Scientist: A phenylalanine sits in a loop of our target, thioester dehydrase from Pseudoalteromonas, sharing the binding site with a largely nonpolar stretch of helix.

The target sequence is: MKKLIKTQPDLLTYEKIDHSYTLSLLVPHDLDYFKGHFTDGPILAGVVQLDWAVAAICKYYNVQQPVKNVEVLKFQVVITPGIKIELLLQQKAENKYTFSYHSAKGQHASGRIIFDSLINE

The starting minibinder, 63 residues long, is: GKEEERKVVETLMEIIREYGEPGISEEEIKKFARRYLKLFKRLRGLNLTKHQYAKFLFAGIVQ

Here is the predicted structure of the unmutated complex.
């Protein structure tokens, strides 16, 4: 069985403004999530979109805690191979972040990710 | 546990059969279902309805 090797978008650039990050991403045609995943209409699975957002939040905000919950999740426009897409990350609280994906086609997806708190309450 | 994961894999396979390209092999369907299970486990999403799983797999198509 062939292992998945190309699983991440290409980061073209990023910008930090205040507590927000905007990542400009290229969705590669050769992404392994597209291979064998329905040749007539390859679309990026929502769970992959969410995984990319979580990974980005962990990287840019240095979050070490696991995901506790995901809320207000919307998938509006399909993400297909080859598009340039922007991922906006915002911190809303100590352990709460929002993400949204946008392109020339509009808003693709959005949601709120809640991580386990550093403080046991 | 393992029983919950097995039920999730079976549900994901059903969704891939329903919304996926005709003619995809059962081996490939199972491979995709197991890969997606791994992502769902990381996100603590093992207790979703079939409709919710379908939305996660075919985002922007299944509403």
């Amino acid at each position: 069985m062939k292992k998945l090797i190309k699983t991440q978008p290409d980061l073209l650039t990023y910008e930090k403004i205040d507590h927000s990050y905007t990542l400009s991403l290229l969705v590669p045609h050769d992404l392994d999530y597209f291979k064998g995943h329905f040749t007539d209409g390859p679309i990026l699975a929502g769970v992959v979109q969410l995984d990319w957002a979580v990974a980005a939040i962990c990287k840019y905000y240095n979050v070490q805690q696991p995901v506790k919950n995901v809320e207000v999740l919307k998938f509006q426009v399909v993400i297909t191979p080859g598009i340039k897409i922007e991922l906006l990350l915002q911190q809303k609280a100590e352990n709460k972040y929002t993400f949204s994906y946008h392109s020339a086609k509009g808003q693709h997806a959005s949601g709120r990710i809640i991580f386990d708190s550093l403080i046991n309450e | 546990g393992k029983e919950e994961e097995r039920k999730v894999v079976e549900t994901l396979m059903e969704i891939i059969r329903e919304y996926g390209e005709p003619g995809i092999s059962e081996e490939e369907i199972k491979k995709f279902a197991r890969r997606y299970l791994k992502l769902f486990k990381r996100l603590r999403g093992l207790n979703l309805t079939k409709h919710q799983y379908a939305k996660f797999l075919f985002a922007g198509i299944v509403q």

How do they meet?

Colleague: The structures and binding changes here are all computed, with no measurement to confirm them. The binder's second helix lies across target Tyr33, Val47 and Asp51, while its third helix and tail reach that phenylalanine, Phe75. Each variant makes swaps in the best binder so far, the template, and is compared with it.

Scientist: Binder Arg44, in a loop, touches target Val67 and Lys68, hydrogen-bonds to the Val67 backbone and forms a salt bridge with Asp116. Predict the outcome of R44F on complex formation.

Colleague: It is predicted to be about unaffected, so the template stays. Phe44 rests against target Leu50 and Val70, perhaps making up in nonpolar contact for the lost polar bonds.

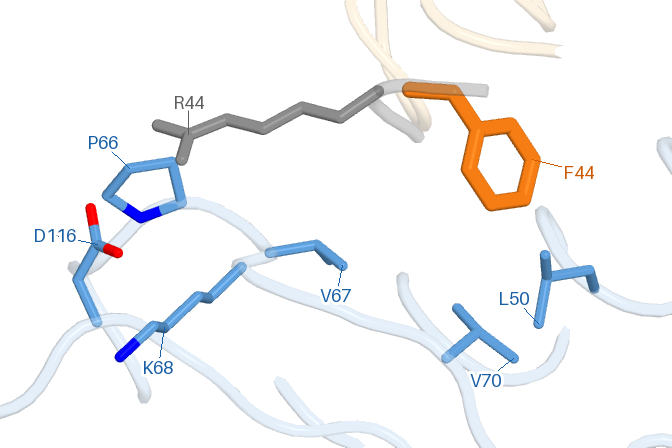
R44F near target Leu50, Val67 and Val70, with the old side chain gray, the new one orange and target residues blue. These views use one predicted model apiece and draw its polar contacts as dashes; a bond that most other predictions lack is treated as absent in the text.

Scientist: Binder Tyr36, in helix two, hydrogen-bonds to target His37 and touches Ala45 and Val47. Binder Ala59, in the tail, meets target Phe75. Does Y36M with A59D give the target a stronger partner?

Colleague: No, a weaker one is predicted. Met36 touches only target Tyr33, and Asp59 grazes target Ile43 and Phe75. Either the lost hydrogen bond or a charge beside nonpolar residues could be responsible.

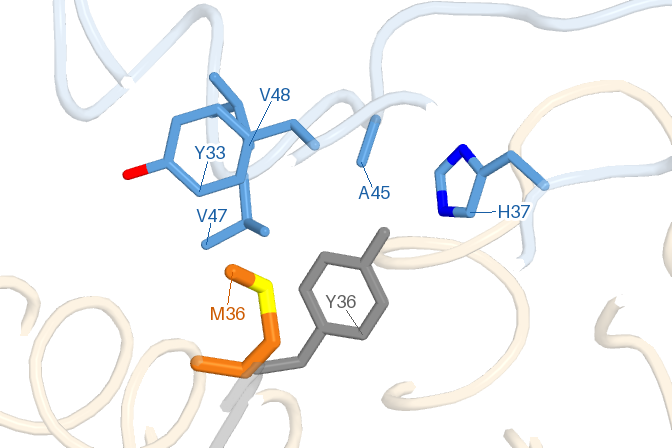
Y36M with target Tyr33, His37 and Val47.

Scientist: Binder Gly20, in a loop, grazes target Phe38, and binder Lys31, in helix two, touches target Met1. What happens with G20L and K31W?

Colleague: Predicted binding gets weaker. Leu20 reaches target Gly36 and Phe38, and Trp31 lies along target Lys2, Lys3 and Leu4. These added contacts don't explain the decline.

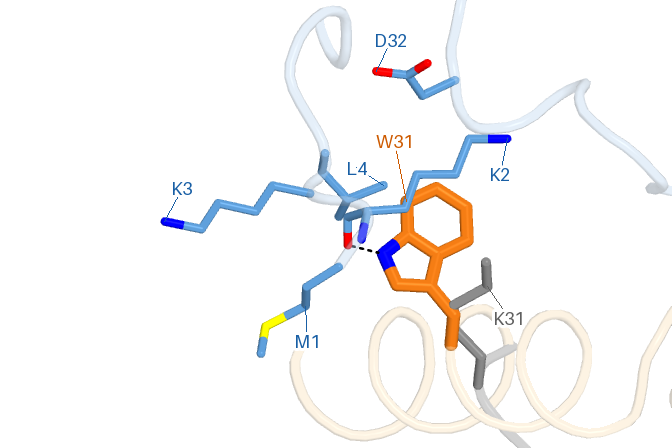
K31W with target Met1 through Leu4.

Scientist: Binder Gln63, at the tail's tip, just brushes target Phe75. Tell me whether Q63I with K31W leaves binding better or worse.

Colleague: Worse, in the prediction. Trp31 hydrogen-bonds to the target's Lys2 backbone, Ile63 finds no lasting contact, and binder Arg35 loses its packing against target Tyr33. Tryptophan is the shared suspect in these two variants, though neither isolates it.

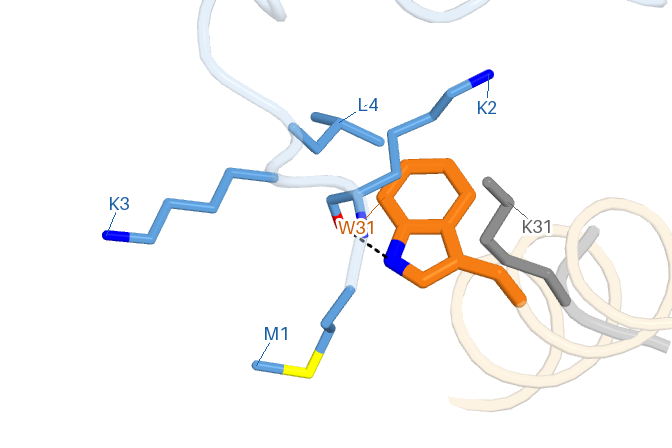
K31W with target Lys2, Lys3 and Leu4.

Scientist: Binder Phe56, in helix three, makes backbone hydrogen bonds with target Gly46 and Val47 and touches Val47, Leu73 and Phe75. True or false: F56L would favor binding.

Colleague: True, as modelled, and this becomes the template. Leu56 keeps the backbone bonds and trades target Leu73 for packing against Gly46 and Leu50. A smaller, more flexible side chain may fit the target helix more closely.

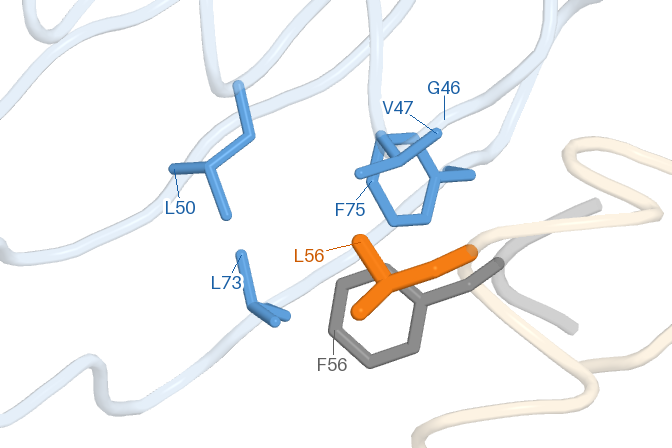
F56L with target Gly46, Val47, Leu50 and Phe75.

Scientist: Binder Leu56 now nestles among target Gly46, Val47, Leu50 and Phe75. Predict the outcome of L56T.

Colleague: Complex formation is predicted to be strongly disfavored. Thr56 retains the backbone bonds but packs only against target Phe75. It is probably too short to fill leucine's space.

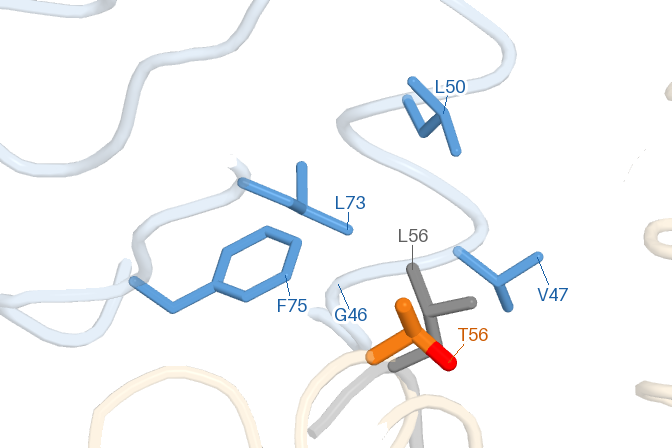
L56T with target Val47, Leu50 and Phe75.

Scientist: Binder Lys55, in helix three, hydrogen-bonds to the backbone of target Leu73. Does K55L make a stronger partner?

Colleague: No, the model gives a weaker one. Leu55 touches target Phe75, but its side chain cannot donate a hydrogen bond. Binder Tyr36 also loses its bond to target His37, and the new packing apparently fails to compensate.

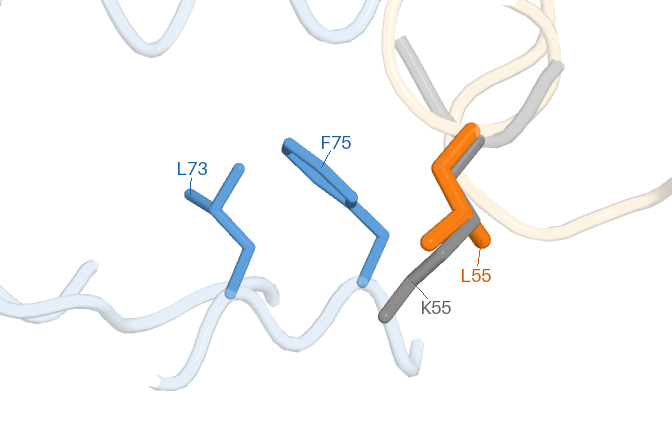
K55L with target Leu73 and Phe75.

Scientist: Binder Phe40, in helix two, rests on target Val47, as binder Ala59 does on target Phe75. What happens with F40M and A59L?

Colleague: Predicted binding gets much weaker. No reliable arrangement of the complex emerges, so contacts cannot explain the loss or single out either swap.

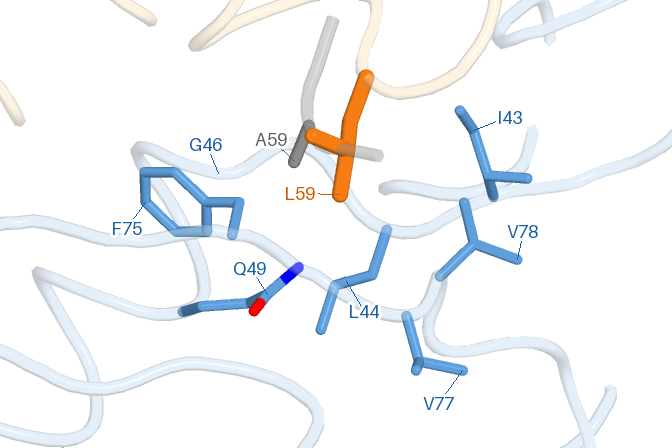
A59L with target Ile43, Phe75 and Val78.

Scientist: Back at binder Leu56, which spans the target helix and Phe75, tell me whether L56V is better or worse.

Colleague: Far worse, by prediction. Val56 keeps the backbone bonds but misses target Leu50 and Phe75. Valine is nonpolar, so the problem it shares with threonine is probably short reach, or branching close to the backbone.

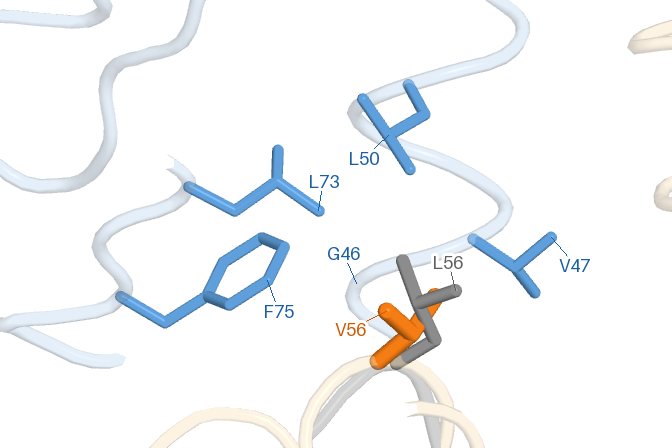
L56V with target Gly46, Val47, Leu50 and Phe75.

Scientist: Binder Ala59 touches only target Phe75. True or false: A59Y would favor binding.

Colleague: False; it is expected to disfavor binding. Tyr59 hydrogen-bonds to target Gln49 and the Leu44 backbone, and touches Ala45, Gly46, Phe75 and Val78. The contacts alone don't explain this, though accommodating a large ring may carry a cost.

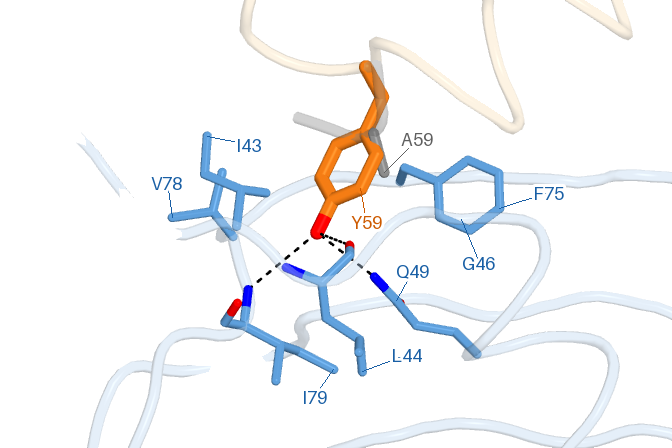
A59Y with target Leu44, Gln49, Phe75 and Val78.

Scientist: Binder Phe32, in helix two, meets target His37 and Phe38, while binder loop residue Leu46 meets target Asn69 and Val70. Predict the outcome of F32L with L46Q.

Colleague: Complex formation is predicted to be disfavored. Leu32 touches target Gly36 instead, Gln46 only skims the surface, and binder Leu56 loses target Leu50. Thinner packing at either swapped position could account for it.

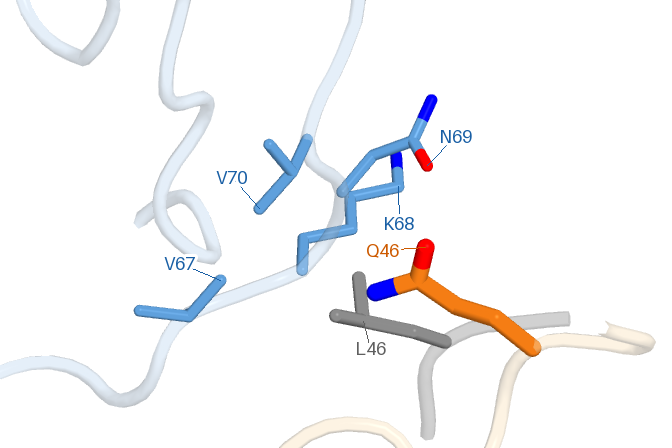
L46Q with target Lys68, Asn69 and Val70.

Scientist: In this template, binder Arg44 hardly reaches target Val67, and binder Ala59 still meets target Phe75. Does R44S with A59P give a stronger partner?

Colleague: No, a roughly equivalent one is predicted, and the template stays. Ser44 has no stable contact, while Pro59 touches target Ala45, Gly46 and Phe75. Binder Lys55 loses its bond to target Leu73, so gains and losses may cancel.

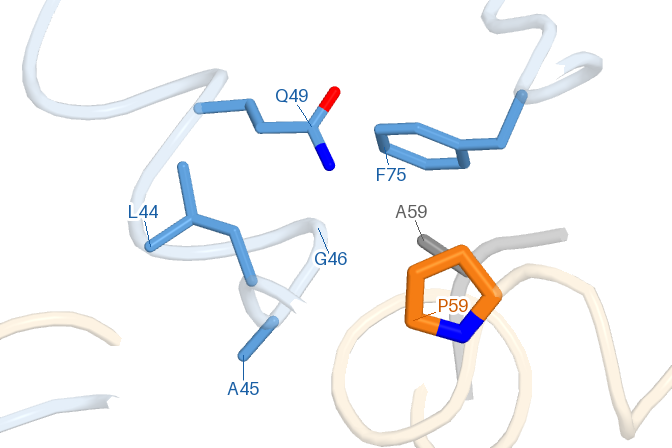
A59P with target Ala45, Gly46 and Phe75.

Scientist: With binder Arg44 still just brushing target Val67, what happens if we go with R44N?

Colleague: Predicted binding improves greatly, making this the template. Asn44 and binder Asn47 both hydrogen-bond to the target's Lys68 backbone, and binder Gln52 to its Val70 backbone. The short amide seems to seat this loop in a way that arginine, phenylalanine and serine do not.

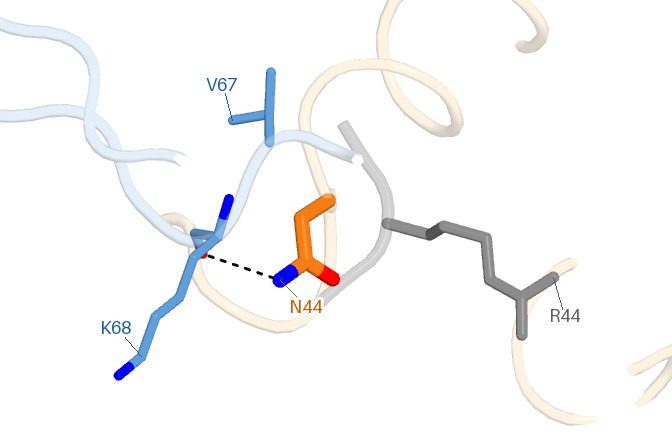
R44N with target Val67 and Lys68.

Scientist: Binder Lys31 now lacks a steady contact. Arg35, a turn along the same helix, touches target Tyr33 and hydrogen-bonds to the backbones of Asp32, Tyr33 and Lys35. Tell me whether K31V with R35E is better or worse.

Colleague: Better, as computed, and both swaps enter the template. The binder shifts: Val31 meets target Lys2, and Glu35 and binder Phe32 meet target Leu4, while binder Tyr36 lets go of target His37. Less positive charge may suit the target's lysine-rich N-terminus, but the credit cannot be divided.

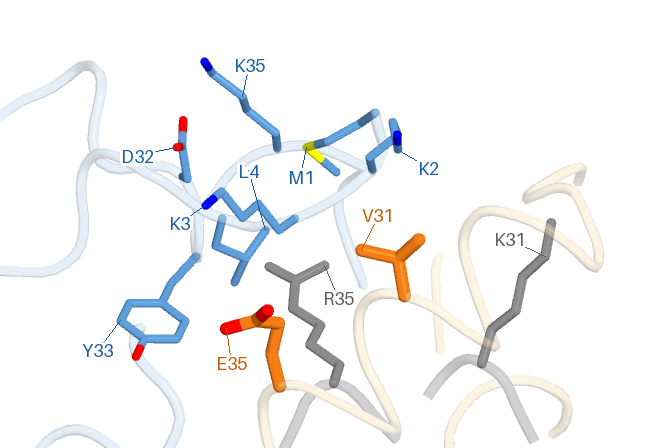
R35E and K31V with target Lys2, Leu4, Tyr33 and Lys35.

Scientist: In helix two, binder Phe40 touches target Val47 and binder Leu43 touches target Leu50. True or false: F40Y with L43G would favor binding.

Colleague: False; it is predicted to disfavor binding strongly. Tyr40 holds no steady contact, and Gly43 merely grazes target Pro66 and Val67. Glycine removes a nonpolar side chain and may loosen the helix, though tyrosine could contribute too.

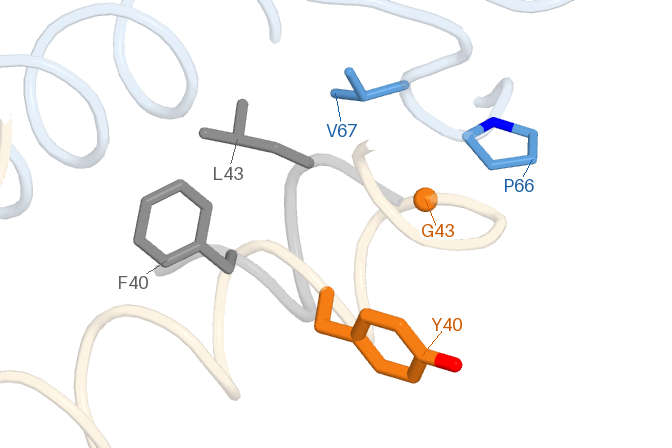
L43G and F40Y with target Pro66 and Val67, the old binder laid onto the new pose.

Scientist: Binder Glu28, before those helix-two contacts in the sequence, has no lasting hold on the target. Predict the outcome of E28D.

Colleague: Complex formation is predicted to stay about the same, so the template keeps Glu28. Asp28 and binder Val31 touch target Met1, but a peripheral swap that preserves charge probably matters little.

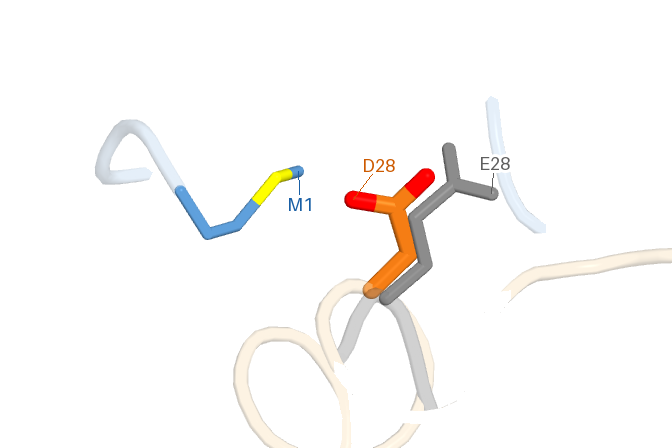
E28D with target Met1.

Scientist: Binder Leu39, in helix two, sits among target Tyr33, Val47, Val48 and Asp51. Does L39N give a stronger partner?

Colleague: No, a far weaker one is expected. The binder shifts, leaving Asn39 against target Leu4. A polar amide is probably a poor match for the largely nonpolar patch that leucine covers.

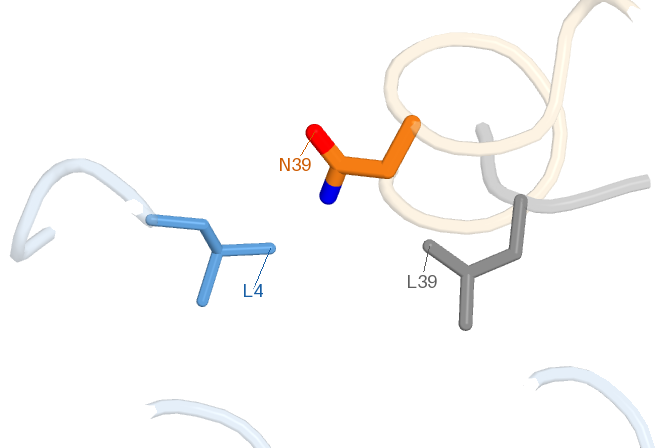
L39N with target Leu4, the old binder laid onto the new pose.

Scientist: Binder Phe40 contacts target Val47, and binder Asn44 bonds to the target's Lys68 backbone. What happens with F40Y and N44Q?

Colleague: Modelled binding gets much weaker. Tyr40 still touches target Val47, but Gln44 loses the hydrogen bond and only skims target Val67 and Lys68. Its extra carbon may misplace the amide, although F40Y appears in another large predicted loss and remains suspect.

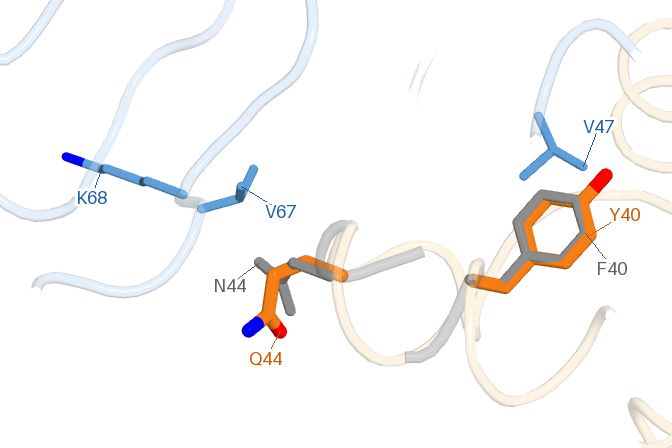
N44Q and F40Y with target Val47, Val67 and Lys68.

Scientist: Binder loop residue Gly45 makes no steady contact, and binder Ala59 touches target Phe75. Tell me whether G45M with A59P is better or worse.

Colleague: Better, by prediction, and both are kept. Met45 reaches target Leu50, while Pro59 fits against target Ile43, Ala45, Gly46 and Phe75. Added nonpolar contact probably helps. Proline gives no net gain alongside R44S, which hints at a role for methionine, but neither swap is isolated.

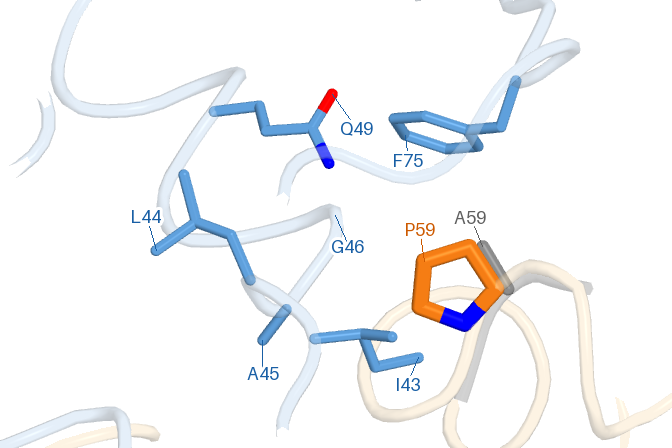
A59P with target Ile43, Ala45, Gly46 and Phe75.

Scientist: Which design ranks best overall?

Colleague: That one, which is predicted to bind far better than the start, with a confidently modelled interface. It carries K31V, R35E, R44N, G45M, F56L and A59P.

Its sequence is: GKEEERKVVETLMEIIREYGEPGISEEEIKVFAREYLKLFKRLNMLNLTKHQYAKLLFPGIVQ

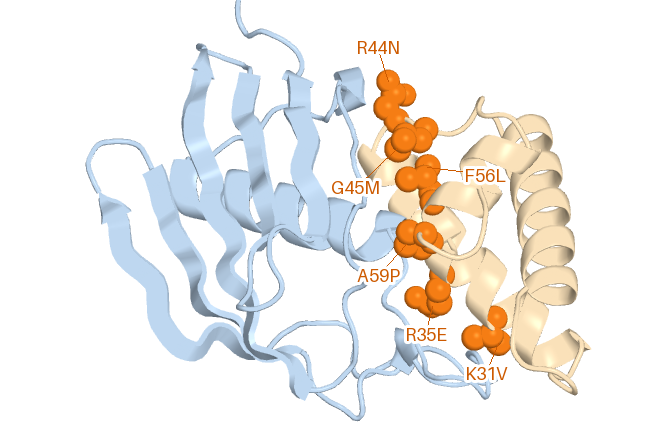
The whole final complex, with the target pale blue, the binder pale orange and side chains that differ from the start as orange spheres.

Scientist: What does this target want from a binder?

Colleague: The predictions favor nonpolar cover for the target helix around Val47 and Leu50, supplied by binder Tyr36, Leu39, Phe40, Leu43 and Met45, with binder Arg42 pairing with target Asp51 alongside. At binder position 56, whose backbone bonds to target Gly46 and Val47, they prefer leucine to phenylalanine, and greatly prefer it to valine or threonine. At binder position 44, they favor asparagine bonded to the target's Lys68 backbone.

Around that core, they favor keeping binder Lys55 and, as pairs, Val31 with Glu35 by the target's N-terminus and Met45 with Pro59. They argue against asparagine at binder position 39 and tyrosine at 59. Less certainly, because these come in combinations, they disfavor tryptophan at 31, glycine at 43, glutamine at 44 and replacing Tyr36 or Phe40. Side chains of the appropriate size and reach appear to matter more than simply adding contacts.